Changes to a nanobody against a Thermoactinomyces NUMOD4 domain-containing protein

Target sequence: MIDRQLLERWEPVKGYEGLYSISNYGRIRREQRVIINIRGNRQVIPEKILRPYYRRGWGKQITLRDRNGKVRTHLVDVLYRKHF

Starting nanobody sequence: QVQLVETGGGLVQTGGSLRLSCKASGRTYDIDTMGWFRQAPGKERDFVAKILGYDGPTTYADSVKGRFTISRDNASNMVYLLMNNLKPEDTAVYYCAAADTLGEGLYSPEDFDYWGQGTQVTVSS

Backbone model:
């Protein structure tokens, strides 16, 4: 892993296809999406590299929202190993 | 960069109500979590409430559950804290805070990236 590549590669996060991607560098990205806001207008939400957070005793974590609006917290290391 | 400005603080009697407002400006599309903290004299800045994303979920400190409501108006980039049934122990400087990630686990001041300057709420007997 440490010695594997010069270029960052991205895979869709399993269960969050089209919403989030994870890279071989362990970064998580929220994908760009278009929503209809509360006024009925089209709004583009740009892509963004997400910042993980730490909880004592748990390691690096990220919170993701699925297609149904459900929020779940994942261990970044566990999420990474599912994809790389 | 994001700037946060609180308004709506003031003096209110026990049992009264107050609504705090926080206006966000700048690169506000980077803000995924917004919340409120408060600091009483001689105490640390304590978590009050937060809202994840545009429409929730919301989370409250136990001491304010059932009395305070956080809400967000995405069209105006406003976050509100409606405070009902106020008590003298609610007296504090209230701070609006924001983080650039979704924060189900964000409860400490260190978890938040942007802060307002605060607004004083005083609850008299």
């Amino acid at each position: 892993m440490i010695d594997r590549q010069l270029l960052e590669r991205w895979e869709p996060v399993k269960g969050y296809e089209g919403l989030y991607s994870i890279s071989n560098y362990g970064r998580i990205r929220r994908e760009q999406r278009v929503i209809i806001n509360i006024r009925g207008n089209r709004q583009v939400i740009p892509e963004k590299i997400l910042r993980p957070y730490y909880r004592r005793g748990w390691g690096k974590q990220i919170t993701l929202r699925d297609r149904n609006g459900k929020v779940r917290t994942h261990l970044v290391d566990v999420l990474y190993r599912k994809h790389f | 960069q994001v700037q946060l400005v609180e308004t709506g603080g003031g003096l209110v009697q026990t049992g009264g109500s107050l609504r705090l407002s926080c206006k966000a400006s700048g690169r506000t599309y980077d803000i995924d979590t917004m919340g409120w903290f408060r600091q009483a004299p001689g105490k640390e800045r304590d978590f009050v409430a937060k809202i994840l994303g545009y429409d929730g979920p919301t989370t409250y400190a136990d001491s304010v559950k059932g009395r305070f409501t956080i809400s967000r108006d995405n069209a105006s980039n406003m976050v509100y804290l409606l405070m009902n049934n106020l008590k003298p122990e609610d007296t504090a400087v209230y701070y609006c805070a924001a983080a650039d990630t979704l924060g189900e686990g964000l409860y400490s001041p260190e978890d938040f990236d942007y802060w307002g300057q605060g607004t004083q709420v005083t609850v008299s007997s």

The site on this NUMOD4 domain-containing protein is rich in positive charge. The starting binder's CDR1 meets target R30, P46 and K48, its CDR2 meets target R65 and V71, and its CDR3 reaches from target K48 and R51 across the strand residues Y53, R55, T63, V71 and T73. Numbering runs sequentially along each chain, without an antibody scheme.

Every structure and outcome here comes from computation, and none from measured binding. Each variant is made from, and compared with, the current lead, which at first is the starting nanobody.

1. Is the interaction with the target likely to be reinforced by T101V/L106Y? No, it is likely undermined. In CDR3, T101 lies against target R51 and hydrogen bonds to its backbone, while L106 rests on target Y53. Valine has threonine's shape but lacks its hydroxyl, so it may forfeit that bond, and tyrosine needs more room than leucine. The variant cannot be placed reliably on the target, so its contacts are unknown.

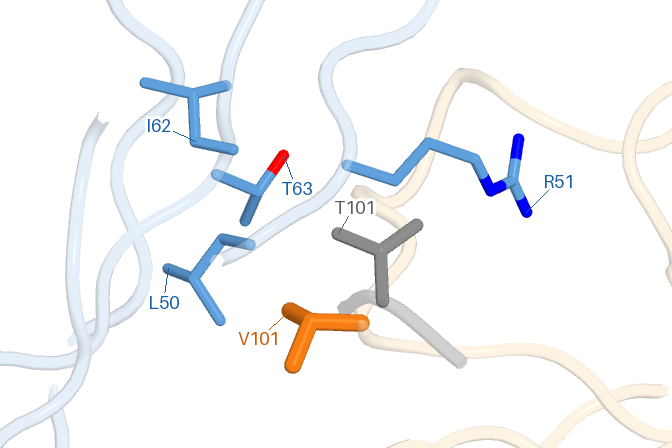
T101V overlaid on the lead's pose near target L50, R51, I62 and T63, with the old side chain gray, the new one orange and target residues blue. Each close-up shows one of several predicted models, with close polar atoms joined by dashes; the discussion ignores those that don't recur across predictions.

2. Is G56A/L102I harmful or helpful? Harmful, according to the prediction. G56 in CDR2 makes a backbone hydrogen bond to target R65, and L102 in CDR3 sits against target T63. Both changes look mild, but alanine restricts backbone angles that glycine allows, and isoleucine branches closer to the backbone than leucine. Either could disturb its loop, though no dependable pose emerges to show this.

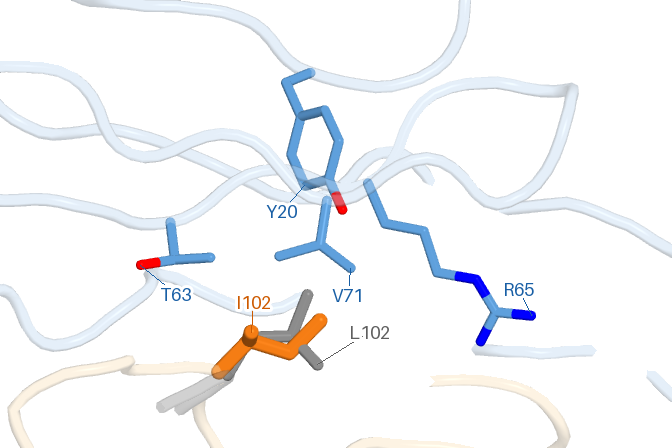
L102I with target Y20, T63, R65 and V71.

3. How would you characterise the effect of L102K/Y107W on binding? Unfavourable: predicted binding suffers. These CDR3 residues originally lean on target T63 and R55, respectively. Lysine brings positive charge to an already positive surface, and tryptophan asks for more space than tyrosine. Both are plausible costs, but the variant's placement is too uncertain to tell them apart.

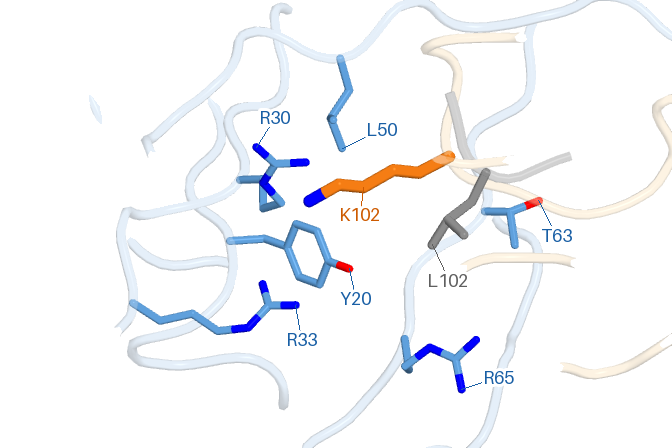
L102K overlaid on the lead's pose among target Y20, R30, R33, L50, T63 and R65.

4. Would D30N/L106F make the binder better? Probably not; it looks about the same. D30 in CDR1 bonds to target K48 through a backbone hydrogen bond, which need not depend on its charge. Phenylalanine keeps position 106 hydrophobic and could still suit target Y53. With no trustworthy pose these remain guesses, and the starting nanobody stays the lead.

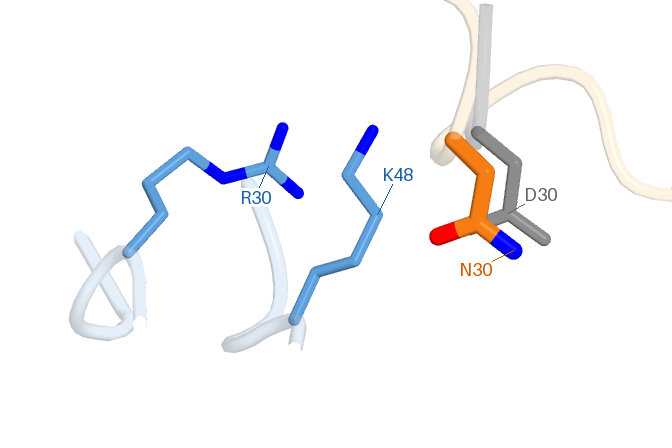
D30N beside target R30 and K48.

5. Is Y29R/L102S likely to reinforce the interaction? No, it likely undermines it. Y29 in CDR1 lies against target P46, a common pairing of an aromatic ring with proline. Arginine replaces that ring with a positive charge, while serine removes most of the side chain that meets target T63. Lost packing may be the cause, but the model settles on no clear arrangement.

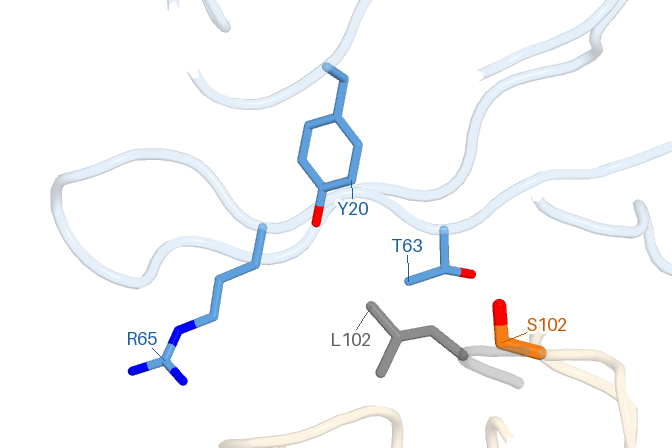
L102S near target Y20, T63 and R65.

6. Is G105Y/L106M harmful or helpful? Helpful, apparently, and by a large margin. G105 in CDR3 offers only a backbone hydrogen bond to target R55. Y105 instead makes one to target Y53 and lays its side chain against target Y53, R55 and T73, while M106 keeps leucine's contact with target Y53. Nearby, binder L102 gains packing against target L64, and binder E104 gains backbone hydrogen bonds to target Y53 and T63. Filling the space beside glycine may seat the whole loop better, although methionine's share cannot be separated out. This variant becomes the current lead.

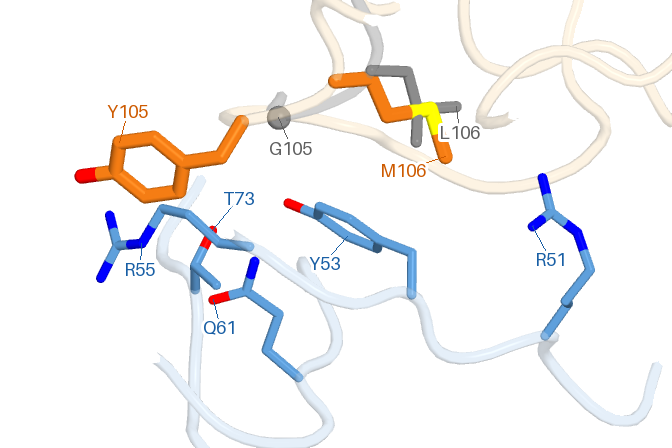
G105Y/L106M with target R51, Y53, R55, Q61 and T73.

7. What effect does D55E/D111Q have on binding? A favourable one: predicted binding improves. Position 55 in CDR2 only grazes target R65, whether as aspartate or glutamate. In CDR3, Q111 keeps the backbone hydrogen bond that D111 makes to target R51 and adds a bond to the backbone of target Y54. Glutamine is longer and can donate a hydrogen bond, which may explain the gain, though it is not tested alone. Both changes join the current lead.

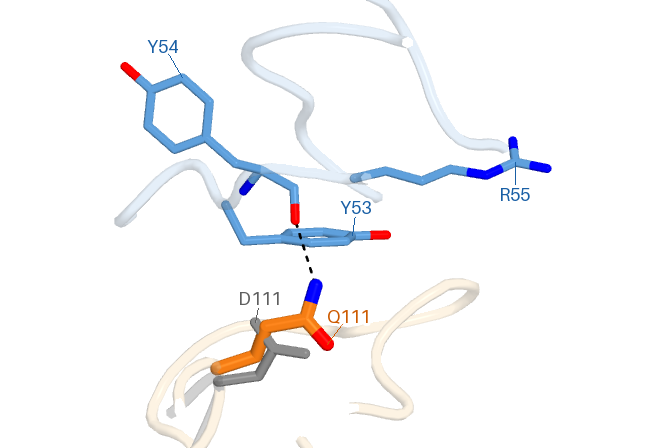
D111Q beside target Y53, Y54 and R55.

8. Would Y29L/Y105R make the binder better? Probably not; it looks essentially unchanged. L29 gives up the tyrosine's packing on target P46 and merely brushes target Q43. R105 keeps the backbone bond to target Y53 and the packing against target Y53, R55 and T73, despite bringing its charge close to that of R55. Binder E104 loses its backbone bond to target Y53 but gains contact with target V71. Arginine's long chain and flat tip seem able to stand in for the ring. The current lead is kept.

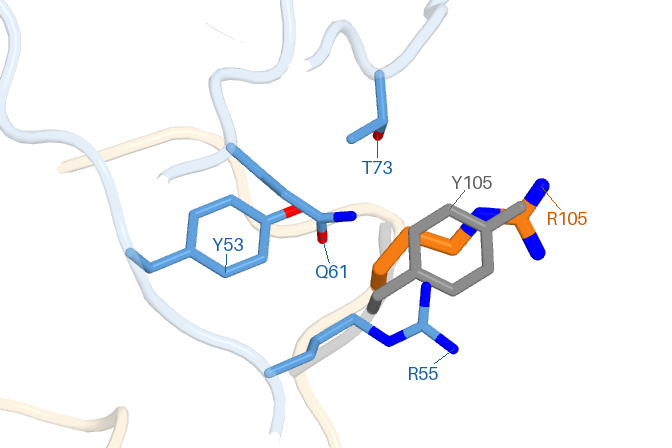
Y105R with target Y53, R55, Q61 and T73.

9. Is the interaction likely to be reinforced by Y29N/L102S? No, it is likely undermined severely. N29 makes only glancing contact with target P46 and K48. S102 loses leucine's packing against target T63 and L64, just skimming target Y53 and T63. Binder L52 also leaves target V71, and binder Q111 loses its backbone bond to target R51. New CDR2 contacts do not appear to compensate: binder Y54 meets target I45, and binder E55 meets target I35 and forms a salt bridge with R33. Since variant 8 tolerates losing the P46 contact, position 102 is the likelier culprit.

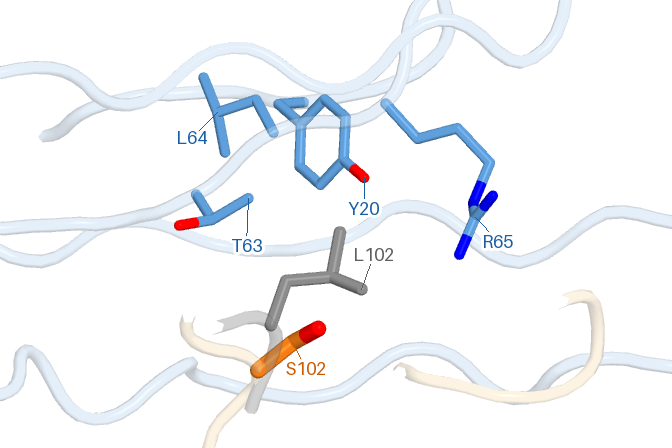
L102S among target Y20, T63, L64 and R65.

10. Is D30K/D113A harmful or helpful? Very harmful, the model suggests. D113 in CDR3 forms a salt bridge with target R51, which alanine cannot do. Lysine at 30 reverses the charge of a residue that bonds to target K48. No reliable pose is found, but less attraction and more repulsion at this positive surface would fit the result.

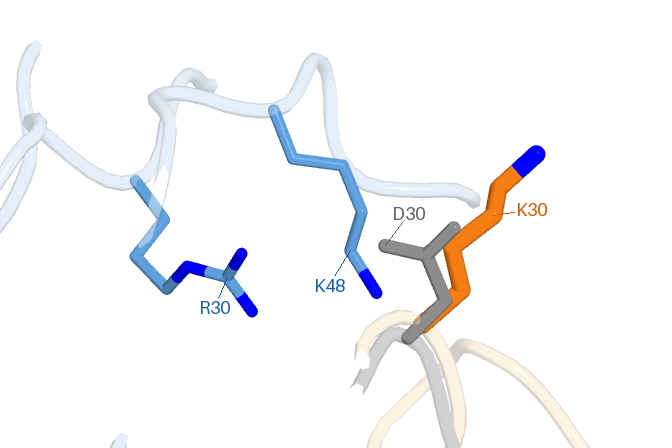
D30K overlaid on the lead's pose beside target R30 and K48.

11. How would you describe the effect of D32G/L52Q on binding? Strongly unfavourable: predicted binding suffers greatly. D32 in CDR1 forms salt bridges with both target R30 and K48, and glycine can form neither. L52 in CDR2 makes a backbone bond to target R65 and rests on target V71, a nonpolar partner less suited to glutamine. The variant has no convincing placement, and either loss could matter.

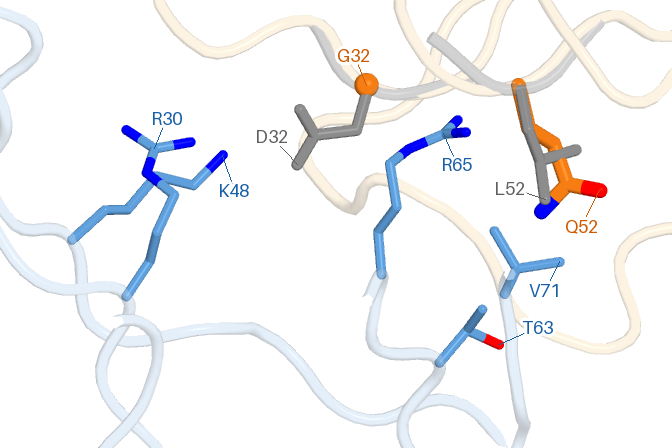
D32G/L52Q overlaid on the lead's pose with target R30, K48, T63, R65 and V71.

12. Would D30W/D32S make the binder better? Probably not; it looks far worse. CDR1 loses two negative charges facing target R30 and K48. Serine cannot replace the salt bridges of D32, and tryptophan may crowd the backbone bond between position 30 and target K48. The pose is again uncertain, but two setbacks involving D32 suggest that its charge matters.

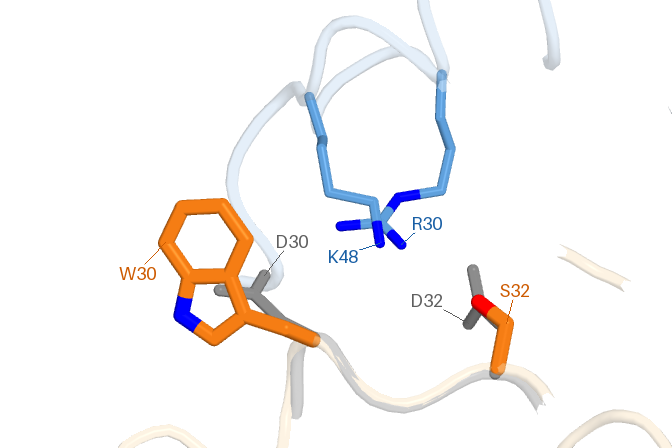
D30W/D32S overlaid on the lead's pose beside target R30 and K48.

13. Is Y29F/G56L likely to strengthen the interaction? No, it likely weakens it greatly. F29 lies against target P46 just as tyrosine does. L56, however, loses glycine's backbone bond to target R65 and finds no lasting contact, while binder L52 comes away from target V71. The losses cluster in CDR2, suggesting, in line with variant 2, that this loop has little tolerance for a side chain at 56.

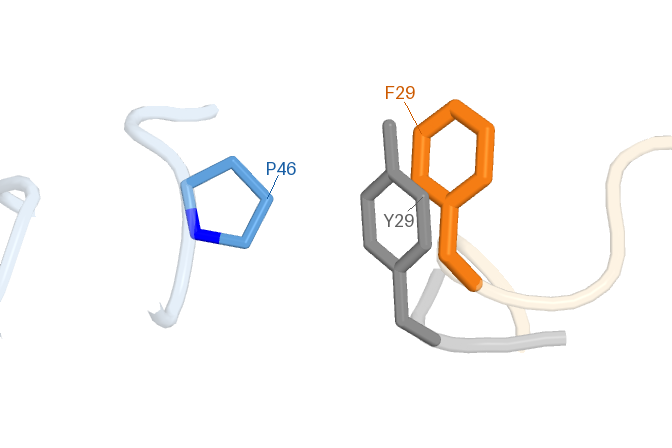
Y29F beside target P46.

14. Is P57L/L102A harmful or helpful? Harmful, apparently, and markedly so. L57 in CDR2 keeps proline's contact with target V71, yet binder L52 and G56 both lose their backbone bonds to target R65, and L52 leaves target V71. A102 only brushes target Y53 and T63, where leucine lies firmly against T63 and L64. Proline may hold CDR2 in shape, or the smaller residue at 102 may let the binder shift; the pair cannot distinguish these.

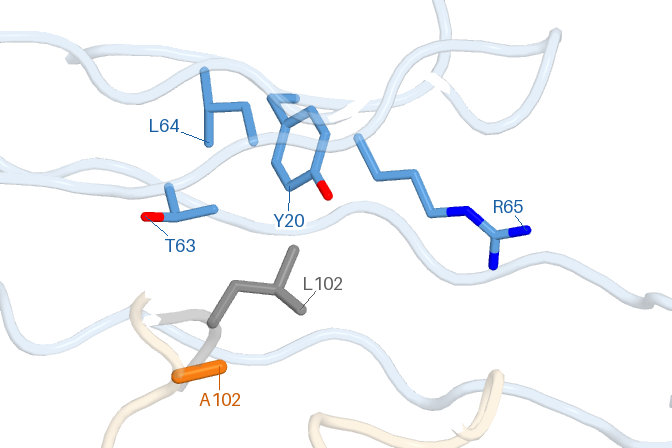
L102A with target Y20, T63, L64 and R65.

15. How does E55P/D100V affect binding? Very unfavourably: predicted binding falls sharply. D100 in CDR3 has a backbone bond to target K48 and a salt bridge with target R51, and valine removes the charge that the bridge needs. E55 has little contact with target R65, but proline could bend CDR2 next to G56. Without a credible pose, both explanations stay open.

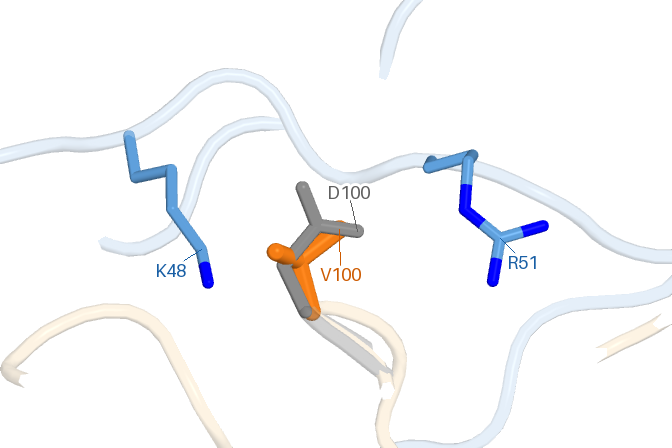
D100V overlaid on the lead's pose near target K48 and R51.

16. Would D30A/Y105H make the binder better? Probably not; it looks much the same. A30 retains the backbone bond to target K48, suggesting that the aspartate side chain is dispensable here. H105 preserves tyrosine's backbone bond to target Y53 and its packing against target Y53, R55 and T73, so a smaller ring seems sufficient. The current lead is kept.

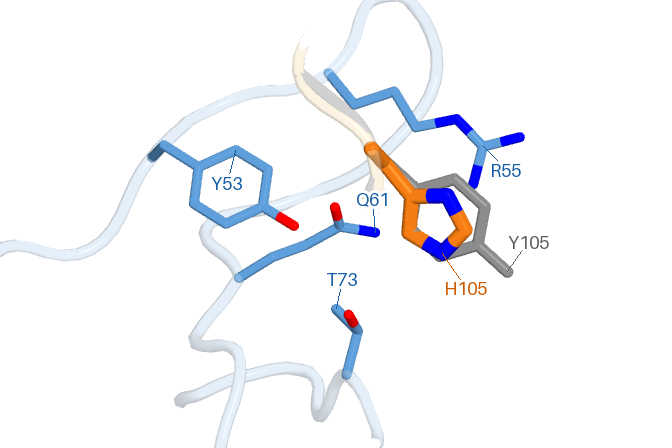
Y105H with target Y53, R55, Q61 and T73.

The best design overall is variant 7, carrying D55E/G105Y/L106M/D111Q. It is predicted to bind far better than the starting nanobody, with moderate confidence in its modelled interface.

Final sequence: QVQLVETGGGLVQTGGSLRLSCKASGRTYDIDTMGWFRQAPGKERDFVAKILGYEGPTTYADSVKGRFTISRDNASNMVYLLMNNLKPEDTAVYYCAAADTLGEYMYSPEQFDYWGQGTQVTVSS

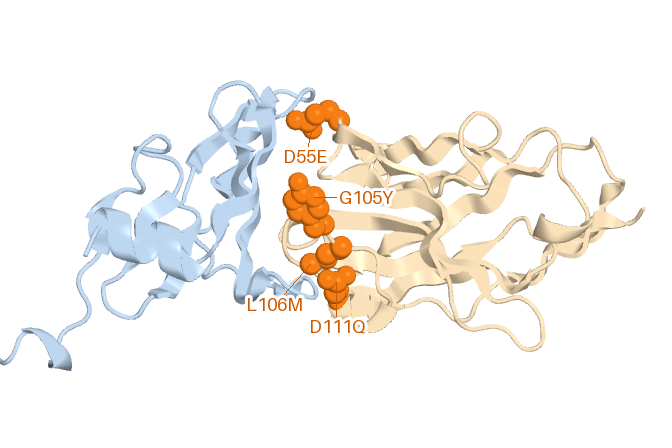
The whole final complex, with the target pale blue, the binder pale orange and the side chains that differ from the start as orange spheres.

What does this target want from a binder? The predictions favor a CDR3 that fills the surface around target Y53, R55 and T73. Binder position 105 suits a sizeable side chain with a flat group, whether tyrosine, histidine or arginine, alongside methionine at 106. They also favor leucine at 102 against target T63 and L64, T101 and E104 for hydrogen bonds, and glutamine at 111 to reach the backbone of target Y54.

Around these contacts, the predictions favor acidic residues at binder 32, facing target R30 and K48, and at 100 and 113, facing target R51. In CDR2 they favor keeping L52, G56 and P57 against target R65 and V71. Binder positions 29 and 30 seem more forgiving, accepting leucine at 29 and alanine or asparagine at 30, although variants with lysine or tryptophan at 30 fare badly. The changes to avoid are those that remove the salt bridges, replace L102 or add a side chain at 56. Because every change is tested in a pair, each of these preferences is an inference.